Mutations in a minibinder against a colicin D immunity protein domain

The target is the colicin D immunity protein domain-containing protein from a Bacillota bacterium.

Target sequence: MSNREEILNLFRKILSSLLCISMETSDKHLKEKSLKYINEFENEYKSYYNLKKYFISNISEIVDFCNECYEDKDVFDYAEDVEYGLRELVNLSNKKGNN

Starting binder sequence: MDEEEFLEKILKIVKKSKNDGNDEEDKEELRKVLKENEDLLSDDIFGEIYLLMRDEGVPDPIMNVFLSYLRGYFRRKRRRRRRR

Here is the predicted structure of the unmutated complex.
């Protein structure tokens, strides 16, 4: 599997975890933010470059959102999966030979 | 059935459901395909199916069947992690 395919799989895993946050949280704020990120994902996913740029540009904000989720007993595990996916995205994006 | 055949089957149901007005029949067909292929389901496959459904613009009843499966999958995964 190429680095591009690995990154695409990470995006899909992040999306699945965000969907779970949106469905399981009883906190209106967390639900609205997760749906925002899901919608922005939907707008960008047809271009690999645009989707990757979106996540790299917004990684701080999305990590801050994950930190908010860690206090919610219903979704903290899903937020861990989102943050893990983001860290792996950075790792794969920084490797030599990855264009 | 392999992943490619599974996803093609999902896509066929999804495309049919947009235009045929048979929501109850299409819901049952989707449930059956998901249940028969639970061994192929994973975090990235759920994400891929979600995007297929959004891109095609499926009716809400069809999307809700899929989201129910996704929710159940992750609830079972969450319980396994917490048992240690």
């Amino acid at each position: 599997m190429s680095n591009r395919e690995e990154i695409l799989n990470l995006f899909r895993k992040i999306l699945s975890s965000l969907l779970c946050i949106s469905m399981e949280t009883s906190d209106k704020h967390l639900k609205e933010k997760s749906l925002k990120y899901i919608n922005e994902f939907e707008n960008e996913y047809k271009s690999y470059y645009n989707l990757k740029k979106y996540f790299i540009s917004n990684i701080s904000e999305i990590v801050d959102f994950c930190n908010e989720c860690y206090e919610d007993k219903d979704v903290f595990d899903y937020a861990e999966d989102v943050e893990y996916g983001l860290r792996e995205l950075v790792n794969l994006s920084n490797k030599k030979g990855n264009n | 059935m392999d992943e490619e055949e599974f996803l093609e089957k999902i896509l066929k149901i999804v495309k049919k459901s947009k235009n045929d007005g048979n929501d109850e029949e299409d819901k049952e067909e989707l449930r059956k395909v998901l249940k028969e292929n639970e061994d192929l389901l994973s975090d990235d496959i759920f994400g891929e199916i979600y995007l297929l459904m959004r891109d095609e613009g499926v009716p809400d009843p069809i999307m809700n069947v899929f989201l129910s499966y996704l929710r159940g999958y992750f609830r079972r995964k969450r319980r396994r992690r917490r048992r240690r």

Every structure and binding outcome described here is predicted by computation, and none is measured.

1. The first round changes binder aspartate 43 to glutamate, leucine 67 to alanine and arginine 75 to lysine. Asp43 touches the target's Lys13 and Ser16, Leu67 rests on its Met23, and Arg75 forms a salt bridge with its Glu24. With these mutations, the binder is predicted to grip the target far worse, and the starting design remains the running best. No reliable bound arrangement emerges. Lost hydrophobic cover on Met23 may contribute, but the three effects cannot be separated.

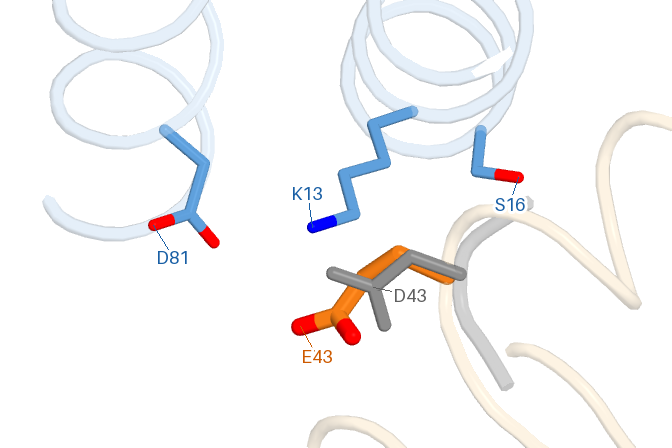
Aspartate 43 to glutamate, with the old side chain gray, the new one orange, and target Lys13, Ser16 and Asp81 blue. These views use one predicted model apiece and draw its polar contacts as dashes; some don't hold up in repeat predictions, and the text doesn't count them.

2. This round changes arginine 78 to glutamate in binder helix 4. The arginine pairs with target Asp77 and hydrogen-bonds to the target backbone at Lys73 and Asp74. The variant's predicted affinity sinks far below the running best. The binder cannot be placed with confidence, plausibly because the new carboxylate repels the two aspartates.

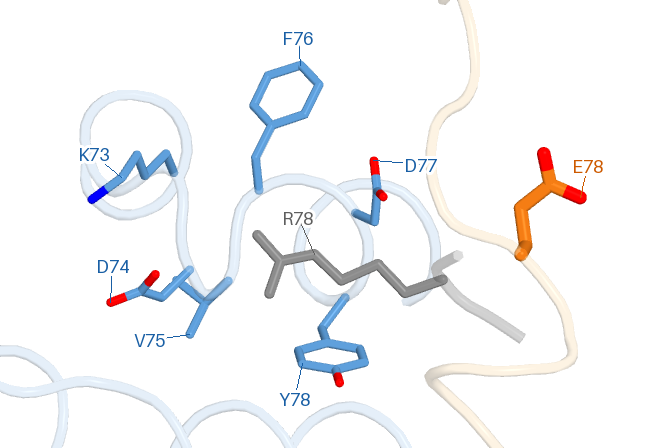
Arginine 78 to glutamate, beside target residues Lys73 through Tyr78.

3. The mutation is aspartate 44 to glutamate in binder helix 3, where the aspartate lies against target Asn9 and Lys13. In a word, the prediction is better, and the variant becomes the running best. Glu44 touches the same two residues. Its extra methylene may give a more comfortable reach, although the contacts alone do not explain the gain.

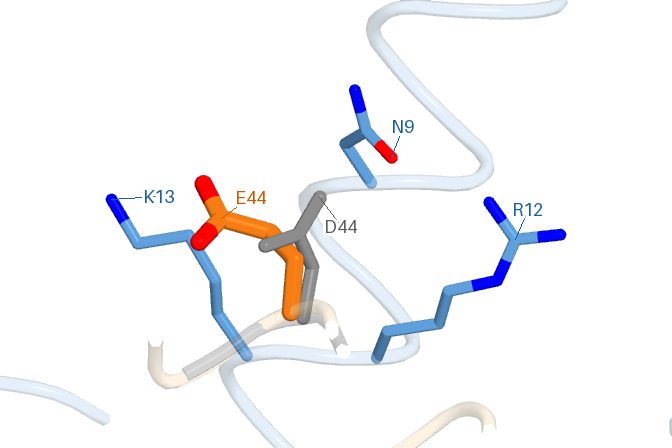
Aspartate 44 to glutamate, with target Asn9, Arg12 and Lys13.

4. This round changes phenylalanine 6 to isoleucine in binder helix 1, at a position with no lasting target contact. Following the mutation, the complex shows impaired binding in the model, so Phe6 stays. Ile6 also makes no steady contact, but binder Lys77 loses a salt bridge to target Asp81, and binder Arg81 loses a hydrogen bond to the backbone of target Asp77. Altered packing within the binder may shift helix 4.

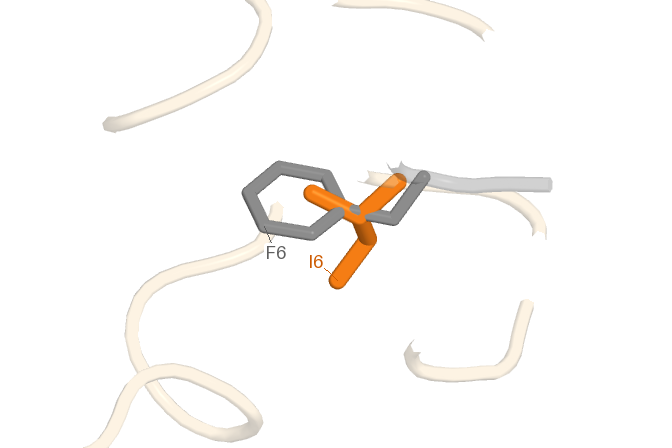
Phenylalanine 6 to isoleucine, with no target residue near enough to draw.

5. The mutation is glycine 47 to alanine in binder helix 3, where the glycine makes a backbone hydrogen bond with target Ser16. It boosts predicted affinity and joins Glu44 in the running best. The new methyl group nestles against target Arg12 and Leu15, probably filling a small space while also stabilizing the helix. Among other shifts, binder Glu44 now reaches Arg12, while binder Tyr50 loses touch with Leu15.

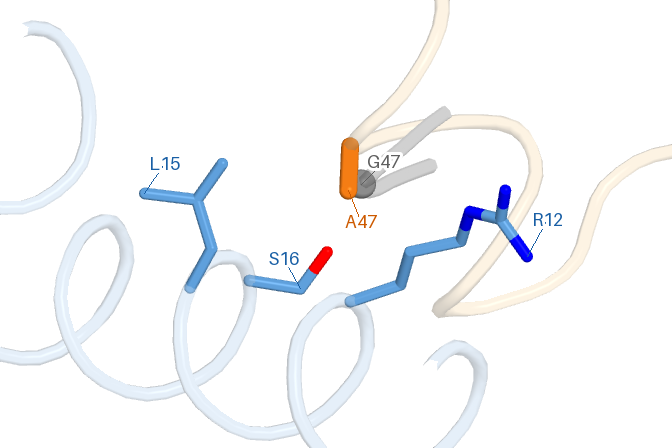
Glycine 47 to alanine, with target Arg12, Leu15 and Ser16.

6. This round changes binder aspartate 43 to threonine, glutamate 44 to glutamine and arginine 54 to methionine. Asp43 touches target Lys13 and Ser16, Glu44 by now forms a salt bridge with Lys13, and Arg54 pairs with target Glu42. With these mutations, the binder is expected to grip far worse, and the running best stands. The model finds no convincing complex. Removing two salt bridges together is a likely cause, though no single mutation can be blamed.

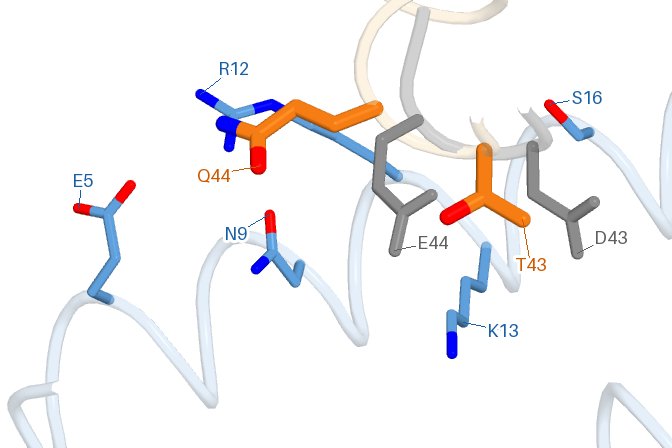
Aspartate 43 to threonine and glutamate 44 to glutamine, laid onto the earlier design's pose near target Asn9, Arg12, Lys13 and Ser16.

7. The binder mutations are phenylalanine 74 to methionine, arginine 78 to methionine and arginine 84 to glutamine. Phe74, in helix 4, lies on target Ser16, Cys20 and Tyr78. Arg78 engages target Lys73, Asp74 and Asp77, while the terminal Arg84 has no steady partner. The variant's computed affinity rises far above the running best, and all three mutations are carried forward. Met74 keeps Cys20 and Tyr78, Met78 trades the arginine's polar bonds for packing against Asp77 and Tyr78, and Gln84 stays free. Two flexible, nonpolar side chains may fit well around the tyrosine ring, but the credit belongs to the set.

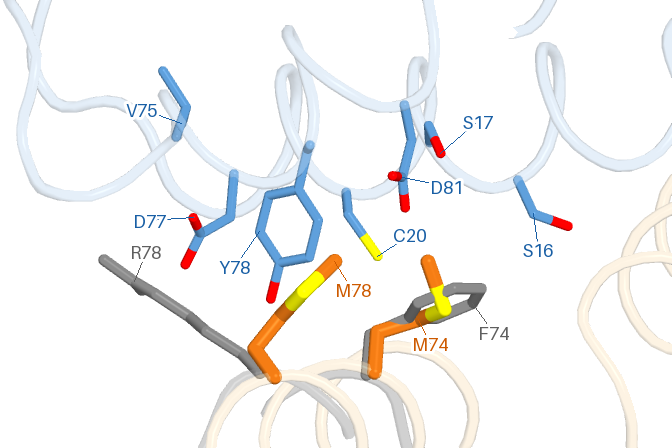
Arginine 78 to methionine and phenylalanine 74 to methionine, with target residues including Ser16, Cys20, Asp77 and Tyr78.

8. This round changes binder methionine 78 to lysine, replacing a side chain that touches target Asp77 and Tyr78. In a word, the predicted result is worse, and Met78 stays. Lys78 touches Asp77 without forming a salt bridge and loses Tyr78. Packing against the ring thus appears more valuable here than a positive charge, despite the nearby acids.

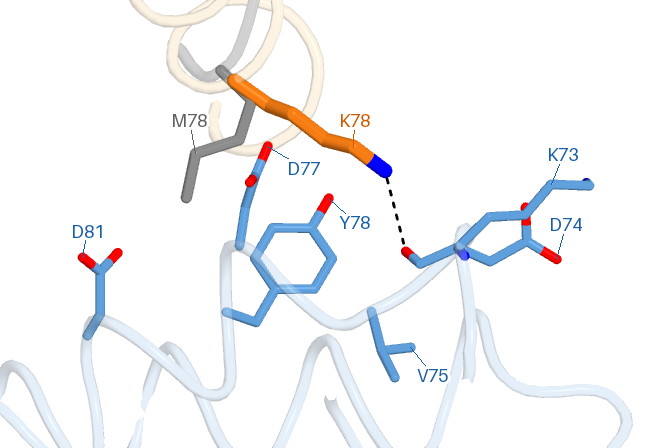
Methionine 78 to lysine, with target residues including Asp74, Asp77, Tyr78 and Asp81.

9. The mutation is arginine 71 to lysine in binder helix 4, where the arginine leans on target Met23 and Glu24. Following it, the complex shows essentially unchanged predicted binding, and the running best keeps Arg71. Lysine meets the same two residues, suggesting that either long, basic side chain serves.

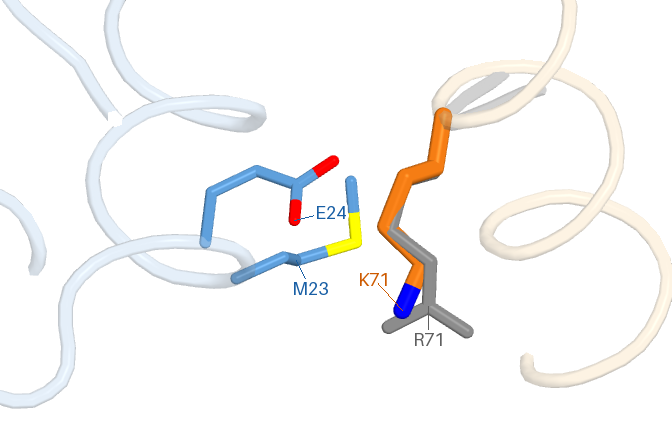
Arginine 71 to lysine, with target Met23 and Glu24.

10. This round changes aspartate 39 to glycine in binder helix 2, where the aspartate has no regular partner on the target. The mutation largely spares predicted affinity but is not adopted. Glycine has no partner either, and any added flexibility seems to be tolerated.

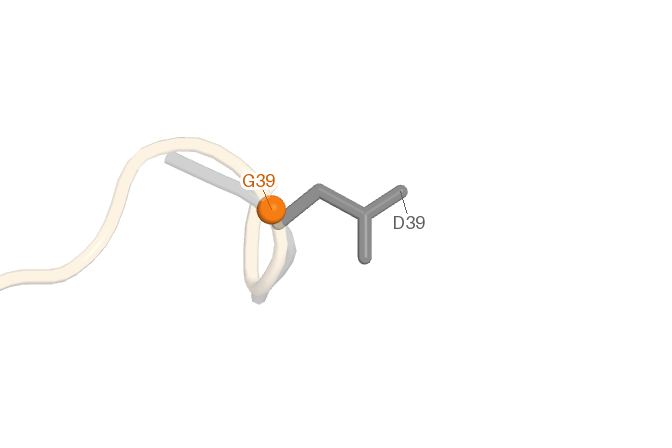
Aspartate 39 to glycine, with no target residue within drawing range.

11. The mutation is phenylalanine 66 to valine, at a position in binder helix 4 that does not consistently touch the target. With valine, the binder is modelled to grip about the same, and Phe66 is retained. Val66 also stays out of the interface. Binder Leu70 gains a contact with target Ser16, apparently to little effect.

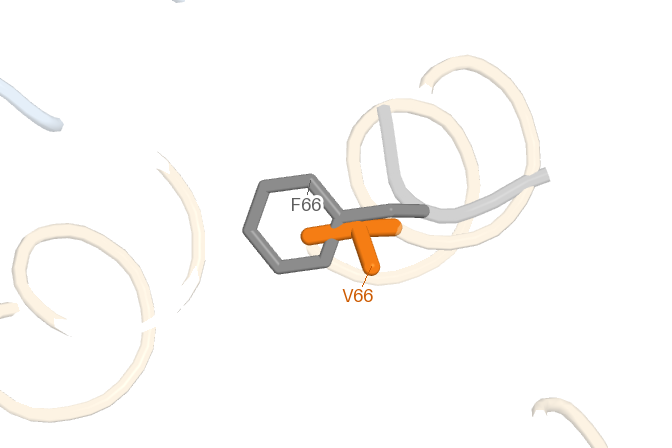
Phenylalanine 66 to valine, with no target residue close enough to show.

12. This round changes binder glutamate 44 to glutamine, phenylalanine 46 to tryptophan and leucine 67 to phenylalanine. Glu44 touches target Asn9 and Arg12 and pairs with its Lys13, Phe46 grazes its Ser16, and Leu67 covers its Met23. The variant's predicted affinity falls far below the running best. Gln44 keeps Asn9 and Arg12 but loses Lys13, while the two new rings keep their predecessors' partners. A new salt bridge from binder Glu48 to Arg12 does not compensate. Losing Lys13 is a plausible cause, though the added bulk may also matter.

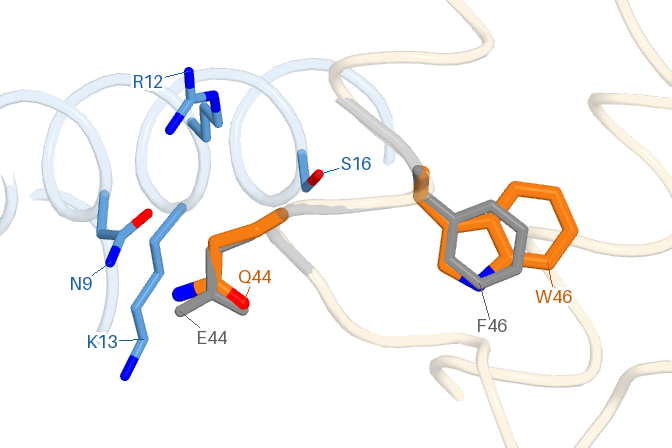
Glutamate 44 to glutamine and phenylalanine 46 to tryptophan, with target Asn9, Arg12, Lys13 and Ser16.

13. The mutation is leucine 52 to lysine in binder helix 3, where the leucine makes no sustained target contact. In a word, the prediction is neutral, and Leu52 stays. Lys52 does not engage the target either, which probably explains the tolerance. Binder Glu48 again pairs with target Arg12, without evident benefit.

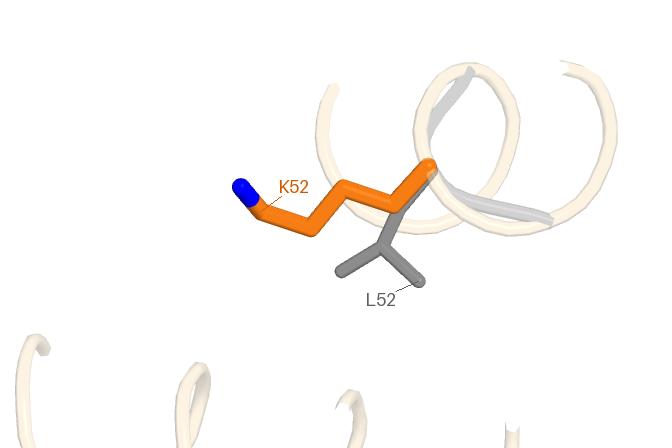
Leucine 52 to lysine, with no target residue near enough to appear.

14. This round changes binder glutamate 44 to aspartate, arginine 54 to glutamate and arginine 81 to histidine. The old residues form salt bridges with target Lys13, Glu42 and Asp81, respectively. Following these mutations, predicted binding is severely impaired, and none is kept. No dependable binding geometry is found. Repulsion between Glu54 and Glu42, a shorter reach at 44 and a mostly neutral histidine could each contribute.

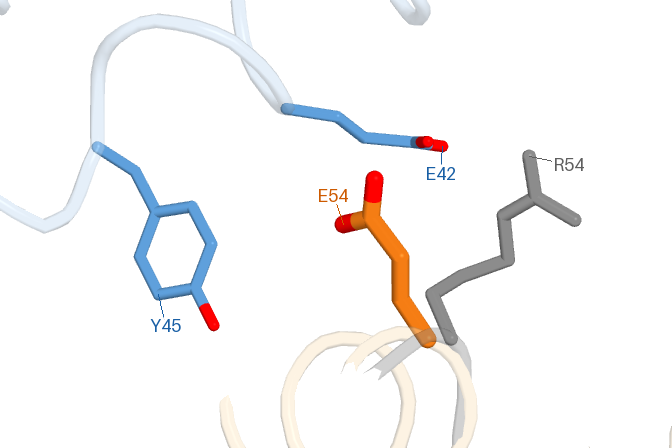
Arginine 54 to glutamate, laid onto the earlier design's pose beside target Glu42 and Tyr45.

15. The mutation is leucine 51 to aspartate in binder helix 3, where the leucine sits against target Leu15, Phe41 and Tyr45. It severely compromises predicted affinity, and Leu51 stays. The model no longer settles on a bound position, probably because burying a carboxylate in this hydrophobic patch costs its hydration and offers little in return.

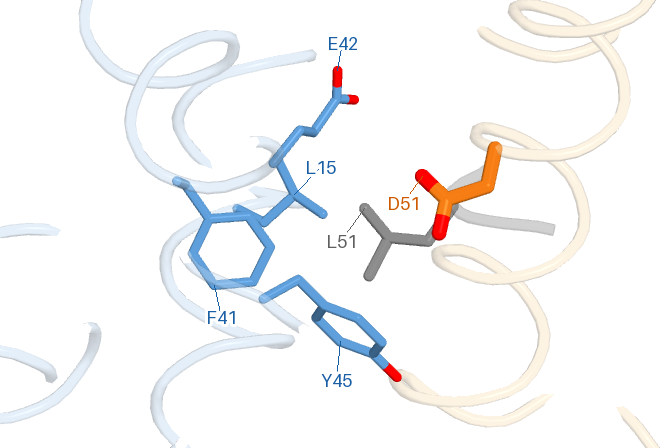
Leucine 51 to aspartate, with target Leu15, Phe41, Glu42 and Tyr45.

16. This round changes binder aspartate 43 to glutamine, alanine 47 to phenylalanine and glutamate 48 to glutamine. On the target, Asp43 meets Lys13 and Ser16, Ala47 meets Arg12, Leu15 and Ser16, and Glu48 meets Arg12. With these mutations, the binder is predicted to grip far worse, and the running best stands. Its placement becomes uncertain. A phenyl ring may not fit where a methyl does, but two negative charges also vanish beside basic target residues.

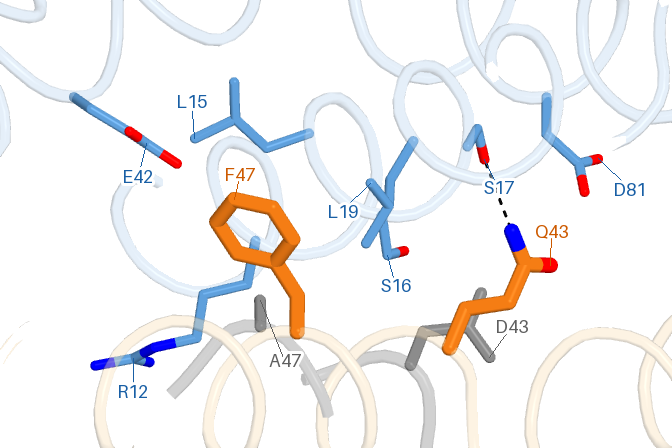
Alanine 47 to phenylalanine and aspartate 43 to glutamine, with target residues including Arg12, Leu15, Ser16 and Leu19.

The best design overall comes from round 7 and carries Glu44, Ala47, Met74, Met78 and Gln84. It is predicted to bind far better than the starting design, with a confidently modelled interface.

Final binder sequence: MDEEEFLEKILKIVKKSKNDGNDEEDKEELRKVLKENEDLLSDEIFAEIYLLMRDEGVPDPIMNVFLSYLRGYMRRKMRRRRRQ

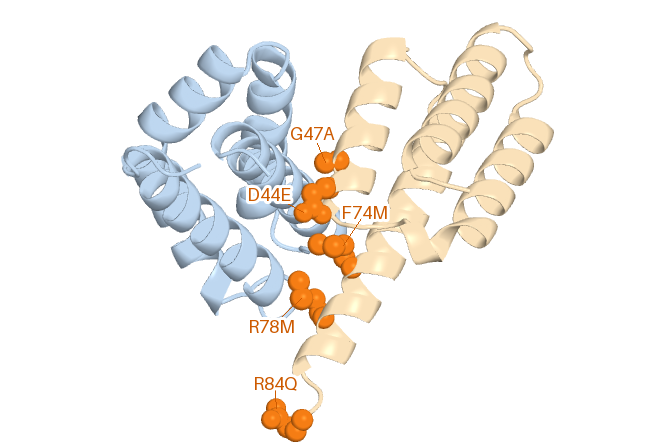
The whole final complex, with the target pale blue, the binder pale orange and the side chains that differ from the start as orange spheres.

The predictions favor an interface carried by binder helices 3 and 4. On helix 3, they favor glutamate at 44 beside target Lys13, alanine at 47 against target Arg12 and Leu15, and a hydrophobic leucine at 51 on target Leu15, Phe41 and Tyr45. Binder Tyr50 and Arg54 engage target Glu42, and binder Asp55 pairs with target Lys46, though none of these three is tested alone.

On helix 4, the favored design places leucines 67 and 70 over target Met23 and methionines 74 and 78 around target Tyr78. Either arginine or lysine serves at 71, and binder arginines 75, 81 and 82 pair with target Glu24, Asp81 and Asp77, respectively.

The predictions argue against aspartate at binder position 51, glutamate or lysine at 78, and isoleucine at 6, even though that position lies outside the interface. Less certainly, because these mutations come in groups, they also disfavor a bulky residue at 47 and removing the negative charge at 44 or the positive charge at 54.